Reading a minibinder's interface through its mutations

The target is the type I-E CRISPR-associated protein Cas6/Cse3/CasE from Cryobacterium.

Target sequence: MNHLTLVAAPTVRVKSWSDHGELHRLVMAMFQSANLPGEPNEKRAASNILFRIDEAPTGKVLLIRSDIAPTNLPRGAKTKAVPWQMPEAGAAIRFRLTANAIRRTRPVTPAVKRGVGMSPVDDVADWMTNKLAGALDDVTLFSHDRSVVTSGKSPLQLDAVDGYALVHDPEAVQHLLKTGVGRSKAFGCGLLTIARA

Starting minibinder sequence: MSLLEIAKKNLFVLLGLDPSKAKLLEDKAQIFKVAGGRKRLIYEAVFEVEGKEITVALVYPLPKIEEKYNIFAYDNDEEDWI

Structure prediction before any mutation:
């Protein structure tokens, strides 16, 4: 089952909306841990809990998608259960996604680095097309906002996009909606939404 | 036929709305990069029609503008996201 929850920013206490580690803890607190399957470090993924910050005319909103309904919501939050009913192959849709679009880079000095470096991708349209391939065809972005926030003590690269596409495979689309796109899903990346267009 | 005229016709074709009652609020044409270094032209028109605010978008592959293009039409206030 697809559960969509909207939380208006004024209804929650957040020290910094740029701290996506804080946002992760806020989101997970809306679910009773005993009702979530999996080990403590697997509970988000096991229930496909994804979130995204959107700007509405009324201000910031927190959008949450999950397999299990949240049970500890702030006042005024709204949850709906939405059956998975995908547009057919060939259907025209618009979509929104905030993704952690990064690439591996070579270490500057081997003595300082112990792993690979990560940088923002140069071509976000190409990155999005490849990530959505098999699900969506003719991906065309018409809005792109690139920013950096934090996930705890680390920088977190965000690329928020809106686009048009044609449905290639409705089941592949449903999989991406449910499980998310790309990296950093625990920190507000990867929640894909679509609407018929 | 102009891009605007094509967009107006699609109010009826895609949404069943009467183009003769449509008031153009704004339109624009922009070129965006797509995968592989290619480009697409996006023409968007926003109409007020029958109490609704409707966007129609026409998306053309470049550099060859072909008769075949993708069309997107939606009510800006609709909340049917999934």
């Amino acid at each position: 089952m697809n559960h969509l929850t909207l939380v208006a920013a004024p209804t929650v206490r957040v020290k910094s909306w740029s701290d996506h580690g804080e946002l992760h803890r806020l989101v997970m607190a809306m679910f009773q841990s005993a009702n979530l399957p999996g080990e403590p470090n697997e509970k988000r993924a096991a229930s496909n809990i994804l979130f995204r910050i959107d700007e509405a005319p009324t201000g910031k909103v927190l959008l949450i998608r999950s397999d299990i309904a949240p049970t500890n919501l702030p006042r005024g939050a709204k949850t709906k259960a939405v059956p998975w009913q995908m547009p057919e192959a060939g259907a025209a849709i618009r979509f929104r996604l905030t993704a952690n679009a990064i690439r591996r880079t070579r270490p500057v000095t081997p003595a300082v680095k112990r792993g690979v470096g990560m940088s923002p991708v140069d071509d976000v349209a190409d990155w999005m097309t490849n990530k959505l391939a098999g699900a969506l065809d003719d991906v065309t972005l018409f809005s792109h906002d690139r920013s950096v926030v934090t996930s705890g003590k680390s920088p977190l690269q965000l690329d928020a996009v809106d686009g048009y596409a044609l449905v290639h495979d409705p089941e592949a689309v449903q999989h991406l909606l449910k499980t998310g796109v790309g990296r950093s899903k625990a920190f507000g990346c990867g929640l894909l939404t679509i609407a018929r267009a | 036929m102009s891009l605007l005229e094509i967009a107006k016709k699609n109010l009826f074709v895609l949404l069943g709305l009467d183009p003769s009652k449509a008031k153009l609020l704004e339109d624009k044409a922009q070129i965006f990069k797509v995968a592989g270094g290619r480009k697409r032209l996006i023409y968007e028109a926003v109409f007020e029609v029958e109490g609704k605010e409707i966007t129609v978008a026409l998306v053309y592959p470049l550099p060859k503008i072909e008769e075949k293009y993708n069309i997107f039409a939606y009510d800006n206030d609709e909340e049917d996201w999934i």

Nothing here was measured: all structures and outcomes are computed predictions.

The binder bearing E79D is predicted to underperform the starting design, our first baseline. The mutation shortens an acidic loop residue that only grazes the target's Lys80 in either form. Nearby, the binder's Ile82 loses its backbone hydrogen bond to target Arg65 and its contact with target Leu177, so the cost may come from a change in how the binder's tail sits.

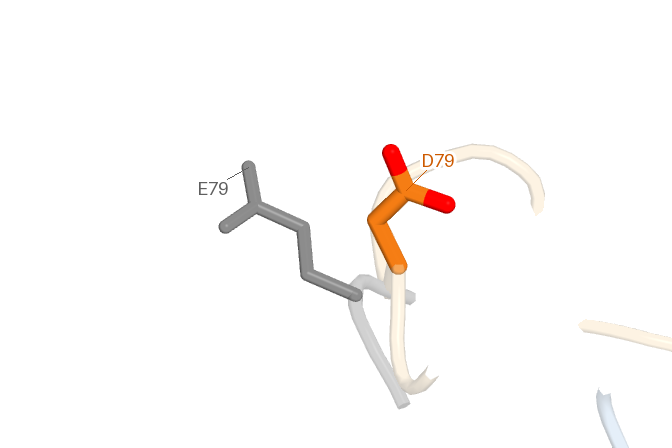
E79D, with the old side chain in gray and the new one in orange; target residues, blue in close-ups, are too distant to appear here. The close-ups each come from a single predicted structure, whose polar contacts are dashed; the description keeps to bonds found in a majority of the models.

N70L, compared with the baseline, is predicted to reduce affinity for the target. Asn70, on the binder's fourth strand, hydrogen-bonds to target Asp138 and rests against target Leu166. Leucine is similar in size and still touches Asp138, but its side chain cannot donate a hydrogen bond, which probably makes it a poor partner for a carboxylate. The binder's Arg40 also loses its bond to the backbone of target Val139.

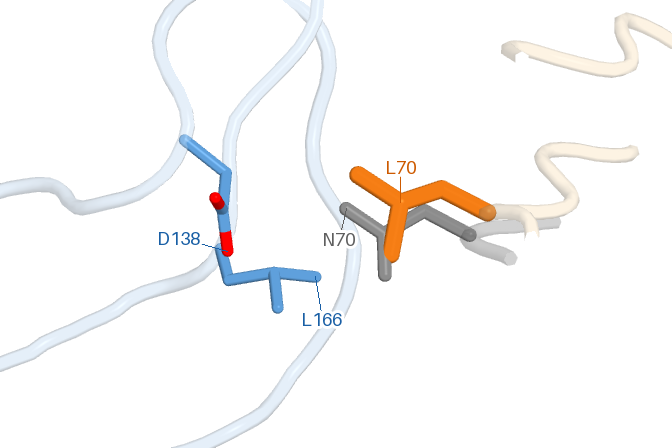
N70L beside target Asp138 and Leu166.

With N70S + D80G, the modelled complex seems far more loosely bound. Serine shortens the binder side chain that reached target Asp138 and Leu166, while glycine adds flexibility to a loop that skimmed target Ile194, Ala195 and Arg196. The binder cannot be placed reliably in this variant, so there are no new contacts to read and no way to divide the blame.

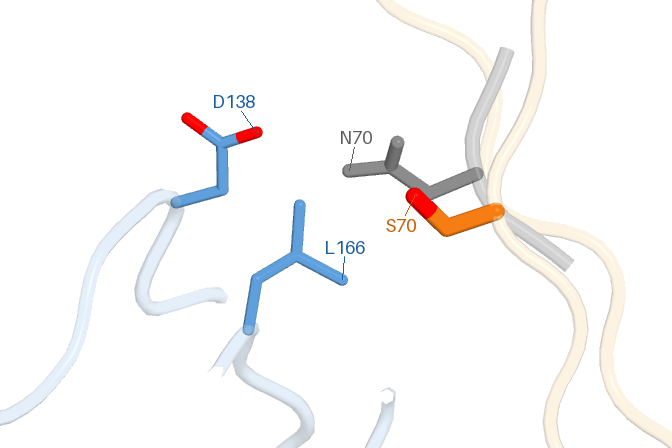
N70S with target Asp138 and Leu166.

The thing to know about D75H + E79D is that it strengthens the predicted interaction with the target. The binder's His75 brushes target Arg94 just as the aspartate did, and its Asp79 has no stable partner. Elsewhere, binder Ile42 gains contact with target Tyr164. Since E79D alone was unfavorable, D75H is the likely source of the gain, by itself or in combination, though the local contacts do not show why. Both mutations are carried into the new baseline.

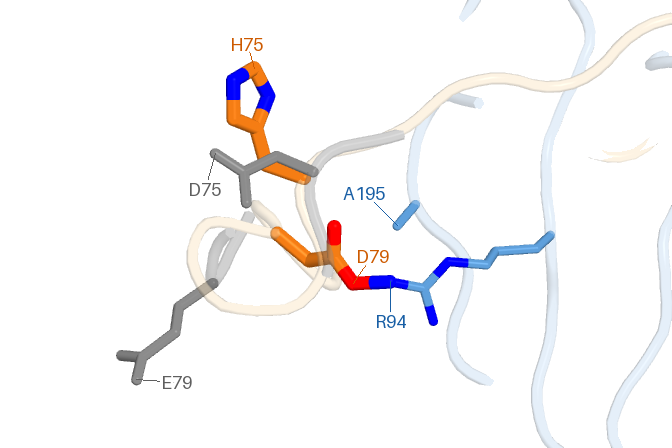
D75H + E79D with target Arg94 and Ala195.

The binder bearing F32W + Y74T falls far short of the baseline in the prediction. On the first strand, tryptophan extends position 32's contact from target Phe142 to the whole stretch from Leu141 to His144. On the fourth, threonine removes a ring that lay against target Arg94, Tyr164 and Ala197, along with its hydrogen bond to Tyr164, and leaves only glancing contacts. Losing the binder's Tyr74 plausibly outweighs anything the tryptophan adds, although neither mutation is tested alone.

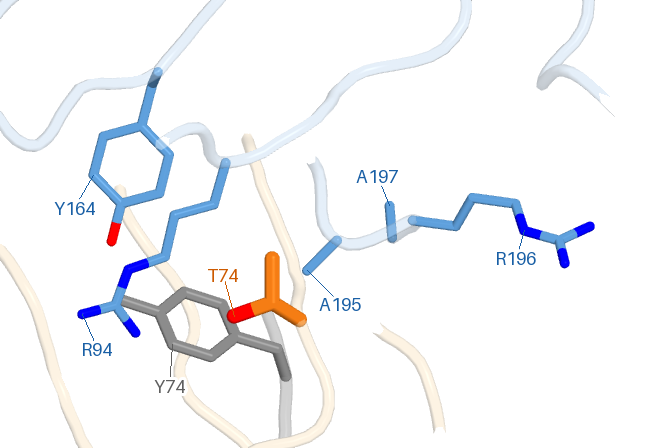
Y74T among target Arg94, Tyr164, Ala195, Arg196 and Ala197.

Relative to the baseline, F32I + D80H is expected to reduce affinity sharply. The binder's Ile32 touches target Thr140 instead of Phe142, and its His80 stays at the fringe of the interface, without the aspartate's negative charge. Binder Ile42 also slips off target Tyr164, and binder Tyr74 off target Ala197. Either mutation could be responsible.

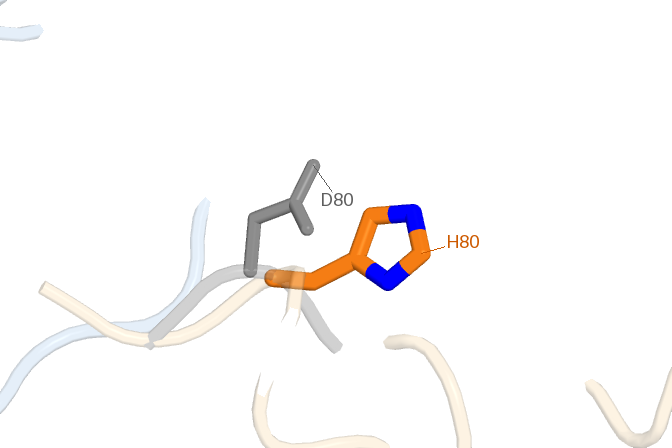
D80H, with no target residue near enough to draw.

With L14K, the predicted complex looks much less tightly bound. Position 14 lies in the binder's first helix and makes no lasting target contact as either residue, yet binder Tyr74 loses its hydrogen bond to target Tyr164 and its contact with target Ala197. One reading is that the leucine supports the binder's own hydrophobic packing, and that a charged lysine unsettles the strands facing the target.

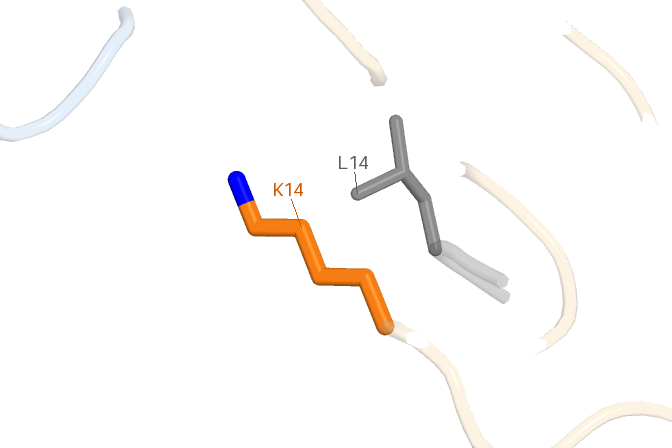
L14K, with no target residue within drawing range.

The main point about A57M + D79T is that it greatly weakens the modelled interaction. Ala57, on the binder's third strand, fits against target Tyr164, whereas the longer methionine meets target Phe142. The binder's Thr79 only skims target Arg94. The whole binder shifts: its Arg38 gains a salt bridge to target Asp138, while its Arg40 loses packing and a backbone hydrogen bond there. This suggests that position 57 has little room to spare, though the loop mutation may contribute.

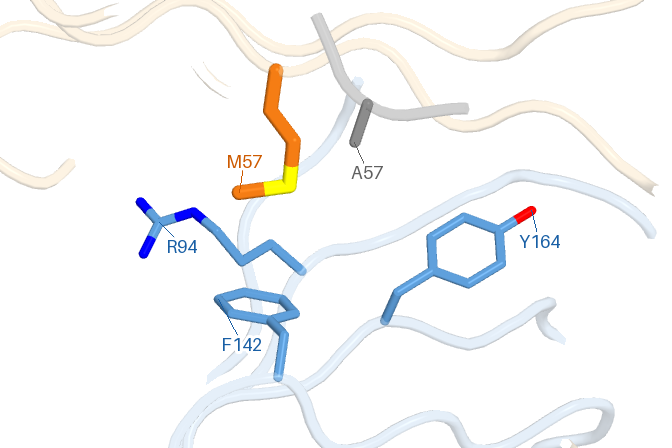
A57M with target Arg94, Phe142 and Tyr164.

The binder carrying W81T is computed to do worse than the baseline. Trp81, in the binder's tail, spreads across two target strands, touching Arg94, Phe95 and Arg96 on one and Thr193, Ile194 and Ala195 on the other. Threonine reaches only Thr193, and the binder's neighboring Ile82 loses its backbone bond to target Arg65. A broad, flat ring seems to cover this surface in a way a small side chain cannot.

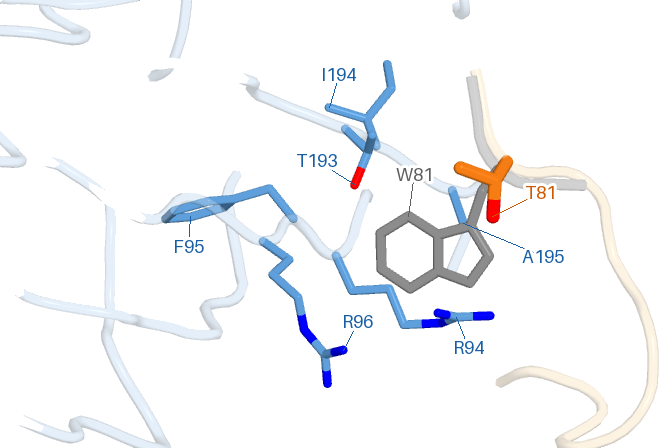
W81T against target Arg94 to Arg96 and Thr193 to Ala195.

Y69F, set against the baseline, is predicted to enhance affinity for the target. It removes a hydroxyl from a binder loop residue that has no persistent target contact before or after. The contacts do not explain the gain, since the only changes are losses: binder Arg40's salt bridge to target Asp138, and binder Trp81's contact with target Arg96. Y69F joins D75H and E79D in the baseline.

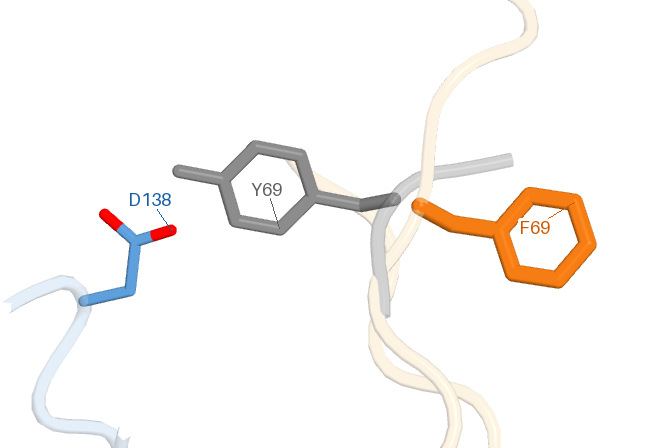
Y69F with target Asp138.

With L14K on this updated baseline, the computed complex seems far more loosely held. The lysine again finds no regular partner on the target. This time the binder's Arg40 regains its salt bridge but loses its hydrogen bonds to the backbone of target Asp138 and Val139. Different contacts suffer in the two backgrounds, which fits an indirect effect through the binder's fold.

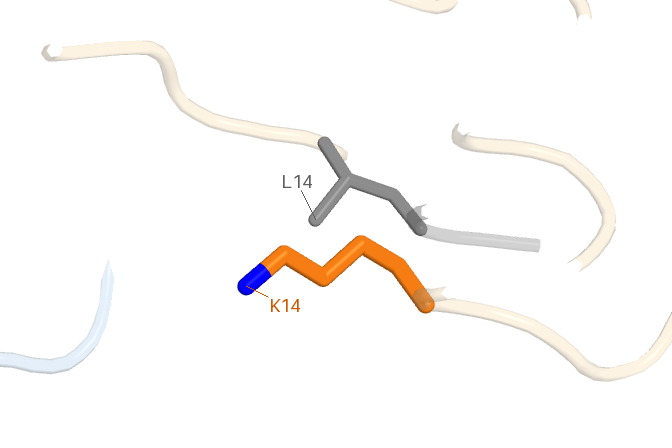
L14K, with no target residue close enough to show.

What matters about A73Y + I82V is that it substantially weakens the predicted interaction. The binder's new Tyr73 leans on target Ala197, while its Phe72 loses that contact and its Tyr74 loses the hydrogen bond to target Tyr164. At the binder's end, Val82 keeps the backbone bonds to target Arg65 and Ile194, but trades packing against Met86, Leu177 and Ile194 for Trp84 and Arg196. Crowding on the fourth strand and a poorer hydrophobic fit at the tail are both plausible causes.

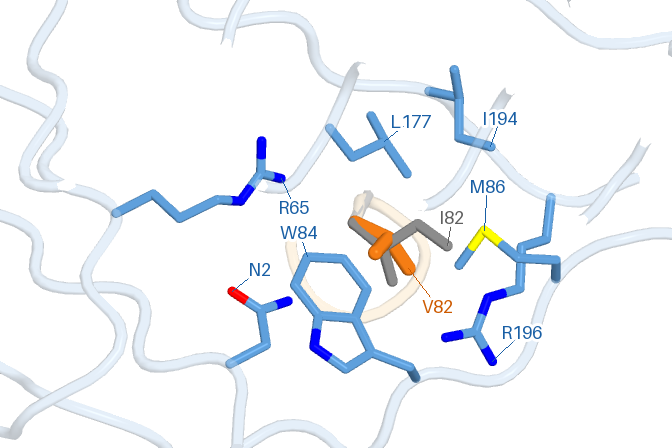
I82V among target Arg65, Trp84, Met86, Leu177, Ile194 and Arg196.

The binder bearing N10Q + N70Q is predicted to trail the baseline by a wide margin. Position 10, in the first helix, has no consistent target contact either way. The binder's Gln70 still hydrogen-bonds to target Asp138 but no longer touches Leu166, and binder Arg40 loses its bond to the backbone of target Val139. Keeping the amide may not be enough if its reach is different, although the helix mutation could also be costly.

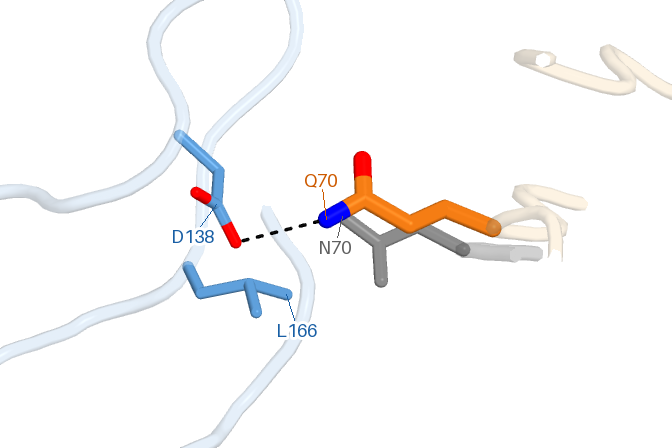
N70Q beside target Asp138 and Leu166.

V34T + D80Y, compared with the baseline, is expected to lower affinity a great deal. On the binder's first strand, Val34 sits against target Thr140, and threonine exchanges that contact for a hydrogen bond to the backbone of target Val139. Binder Arg40 meanwhile loses its bond to the backbone of target Asp138. In this baseline the binder's Asp80 also forms a salt bridge with target Arg94, which tyrosine cannot replace. The new hydrogen bond apparently does not repay the combined losses.

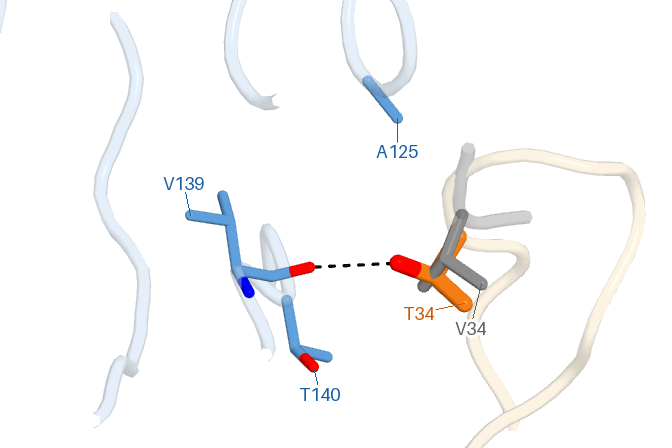
V34T with target Ala125, Val139 and Thr140.

With D80N, the modelled complex appears much more loosely bound. Asparagine keeps roughly the shape of the binder's aspartate but drops its charge, and the salt bridge to target Arg94 fades to a light touch. Binder Trp81 regains contact with target Arg96 without rescuing the variant. This single mutation suggests that the negative charge matters, in line with the poor results of the paired variants carrying glycine, histidine or tyrosine here.

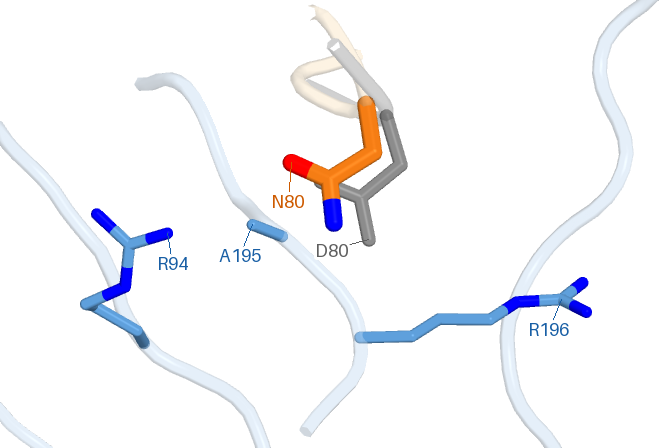
D80N near target Arg94, Ala195 and Arg196.

The thing to know about N70D + W81V is that it severely weakens the computed interaction. The binder's Asp70 still touches target Leu166, but puts a negative charge beside target Asp138, where there had been a hydrogen bond. Its Val81, like the earlier threonine, reaches only target Thr193, and its Ile82 stops packing against target Ile194. Charge repulsion and lost surface coverage probably both contribute.

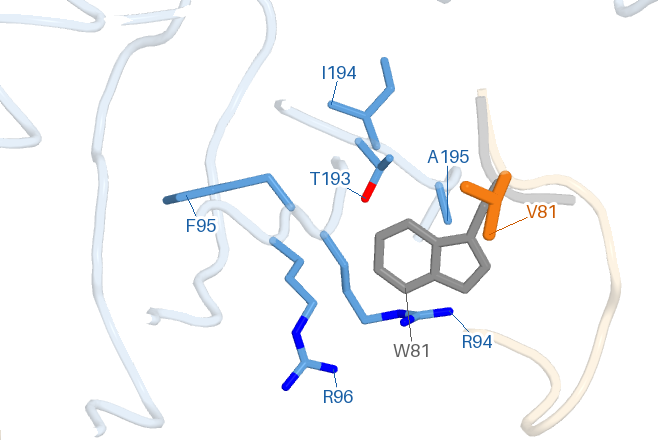
W81V against target Arg94 to Arg96 and Thr193 to Ala195.

The binder bearing F32V + I71V is predicted to outperform the baseline. Its Val32 gives up the ring contact with target Phe142 and only grazes Thr140 and Leu141, while position 71 stays in faint contact with target Ala92. The binder's Gln30 gains a hydrogen bond to the backbone of target Phe142, though its Ile42 leaves target Tyr164. A smaller residue at 32 may let the first strand settle differently, but neither mutation can be credited alone. Both enter the baseline.

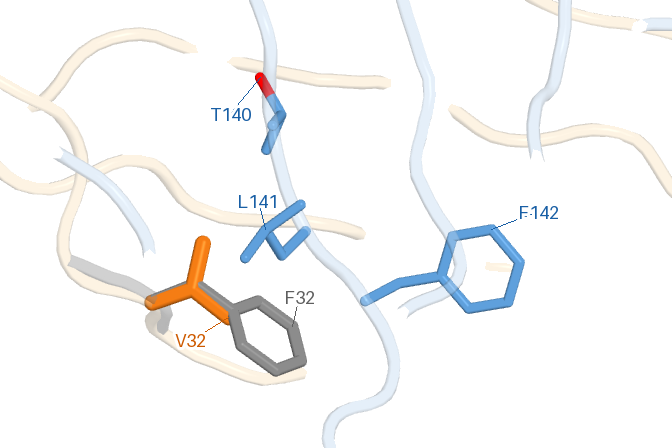
F32V beside target Thr140, Leu141 and Phe142.

Against that baseline, F72Q + W81I is predicted to cut affinity steeply. The binder's Phe72 covers a largely hydrophobic target patch made of Ala92, Ile93, Tyr164, Ala165, Leu166 and Ala197. Glutamine adds a hydrogen bond to the Ile93 backbone but lets go of Ala165, Leu166 and Ala197. Binder Ile81 leaves the tryptophan's site for target Leu4, and binder Tyr74 loses its hold on target Tyr164. Removing both aromatic rings seems to undo much of the central packing.

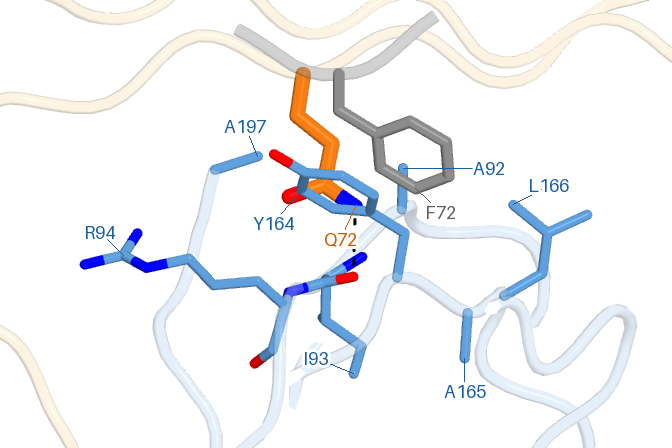
F72Q among target Ala92 to Arg94, Tyr164 to Leu166, and Ala197.

The best design overall carries F32V + Y69F + I71V + D75H + E79D. It ranks far above the start, and its interface is predicted with confidence.

Final sequence: MSLLEIAKKNLFVLLGLDPSKAKLLEDKAQIVKVAGGRKRLIYEAVFEVEGKEITVALVYPLPKIEEKFNVFAYHNDEDDWI

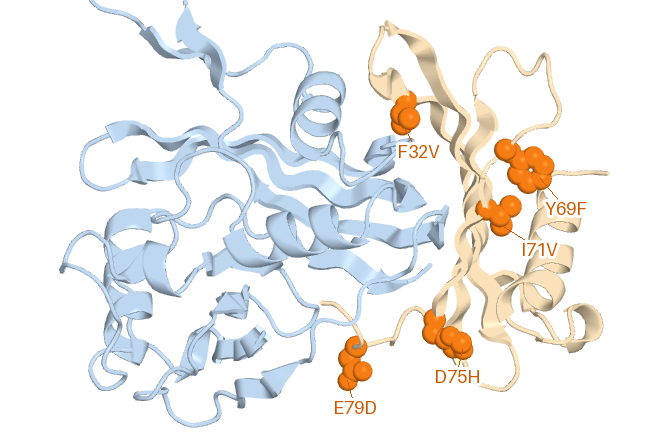
The final complex, with the target in pale blue, the binder in pale orange and the side chains that differ from the start as orange spheres.

For this target, the predictions favor a binder that lays large aromatic side chains across the target's strands. Binder Phe72 covers the patch around target Ile93 and Leu166, binder Tyr74 meets target Arg94 and hydrogen-bonds to Tyr164, and binder Trp81 spans the strands carrying target Phe95 and Ile194. The binder's Ile82 adds hydrophobic contact with target Met86 and Leu177, plus backbone bonds to Arg65 and Ile194. Every variant that shrinks one of these four binder residues fares worse, although only Trp81 is changed alone.

The favored polar contacts are specific. Around target Asp138, Val139 and Thr140, the binder's Arg40 and Asn70 supply hydrogen bonds, and variants with a shorter, longer, nonpolar or acidic residue at 70 all lose ground. Binder position 80 appears to need a negative charge near target Arg94, even though the salt bridge is not present in every modelled complex.

Elsewhere on the binder, the predictions favor a hydrophobic Leu14 over lysine and, on the weaker evidence of paired mutations, valine at 32 and 34 and alanine at 57 and 73. They argue against adding bulk beside the main contacts or trading nonpolar packing for an extra hydrogen bond. The predicted gains come from changes at the margins of the interface that leave its central side chains in place.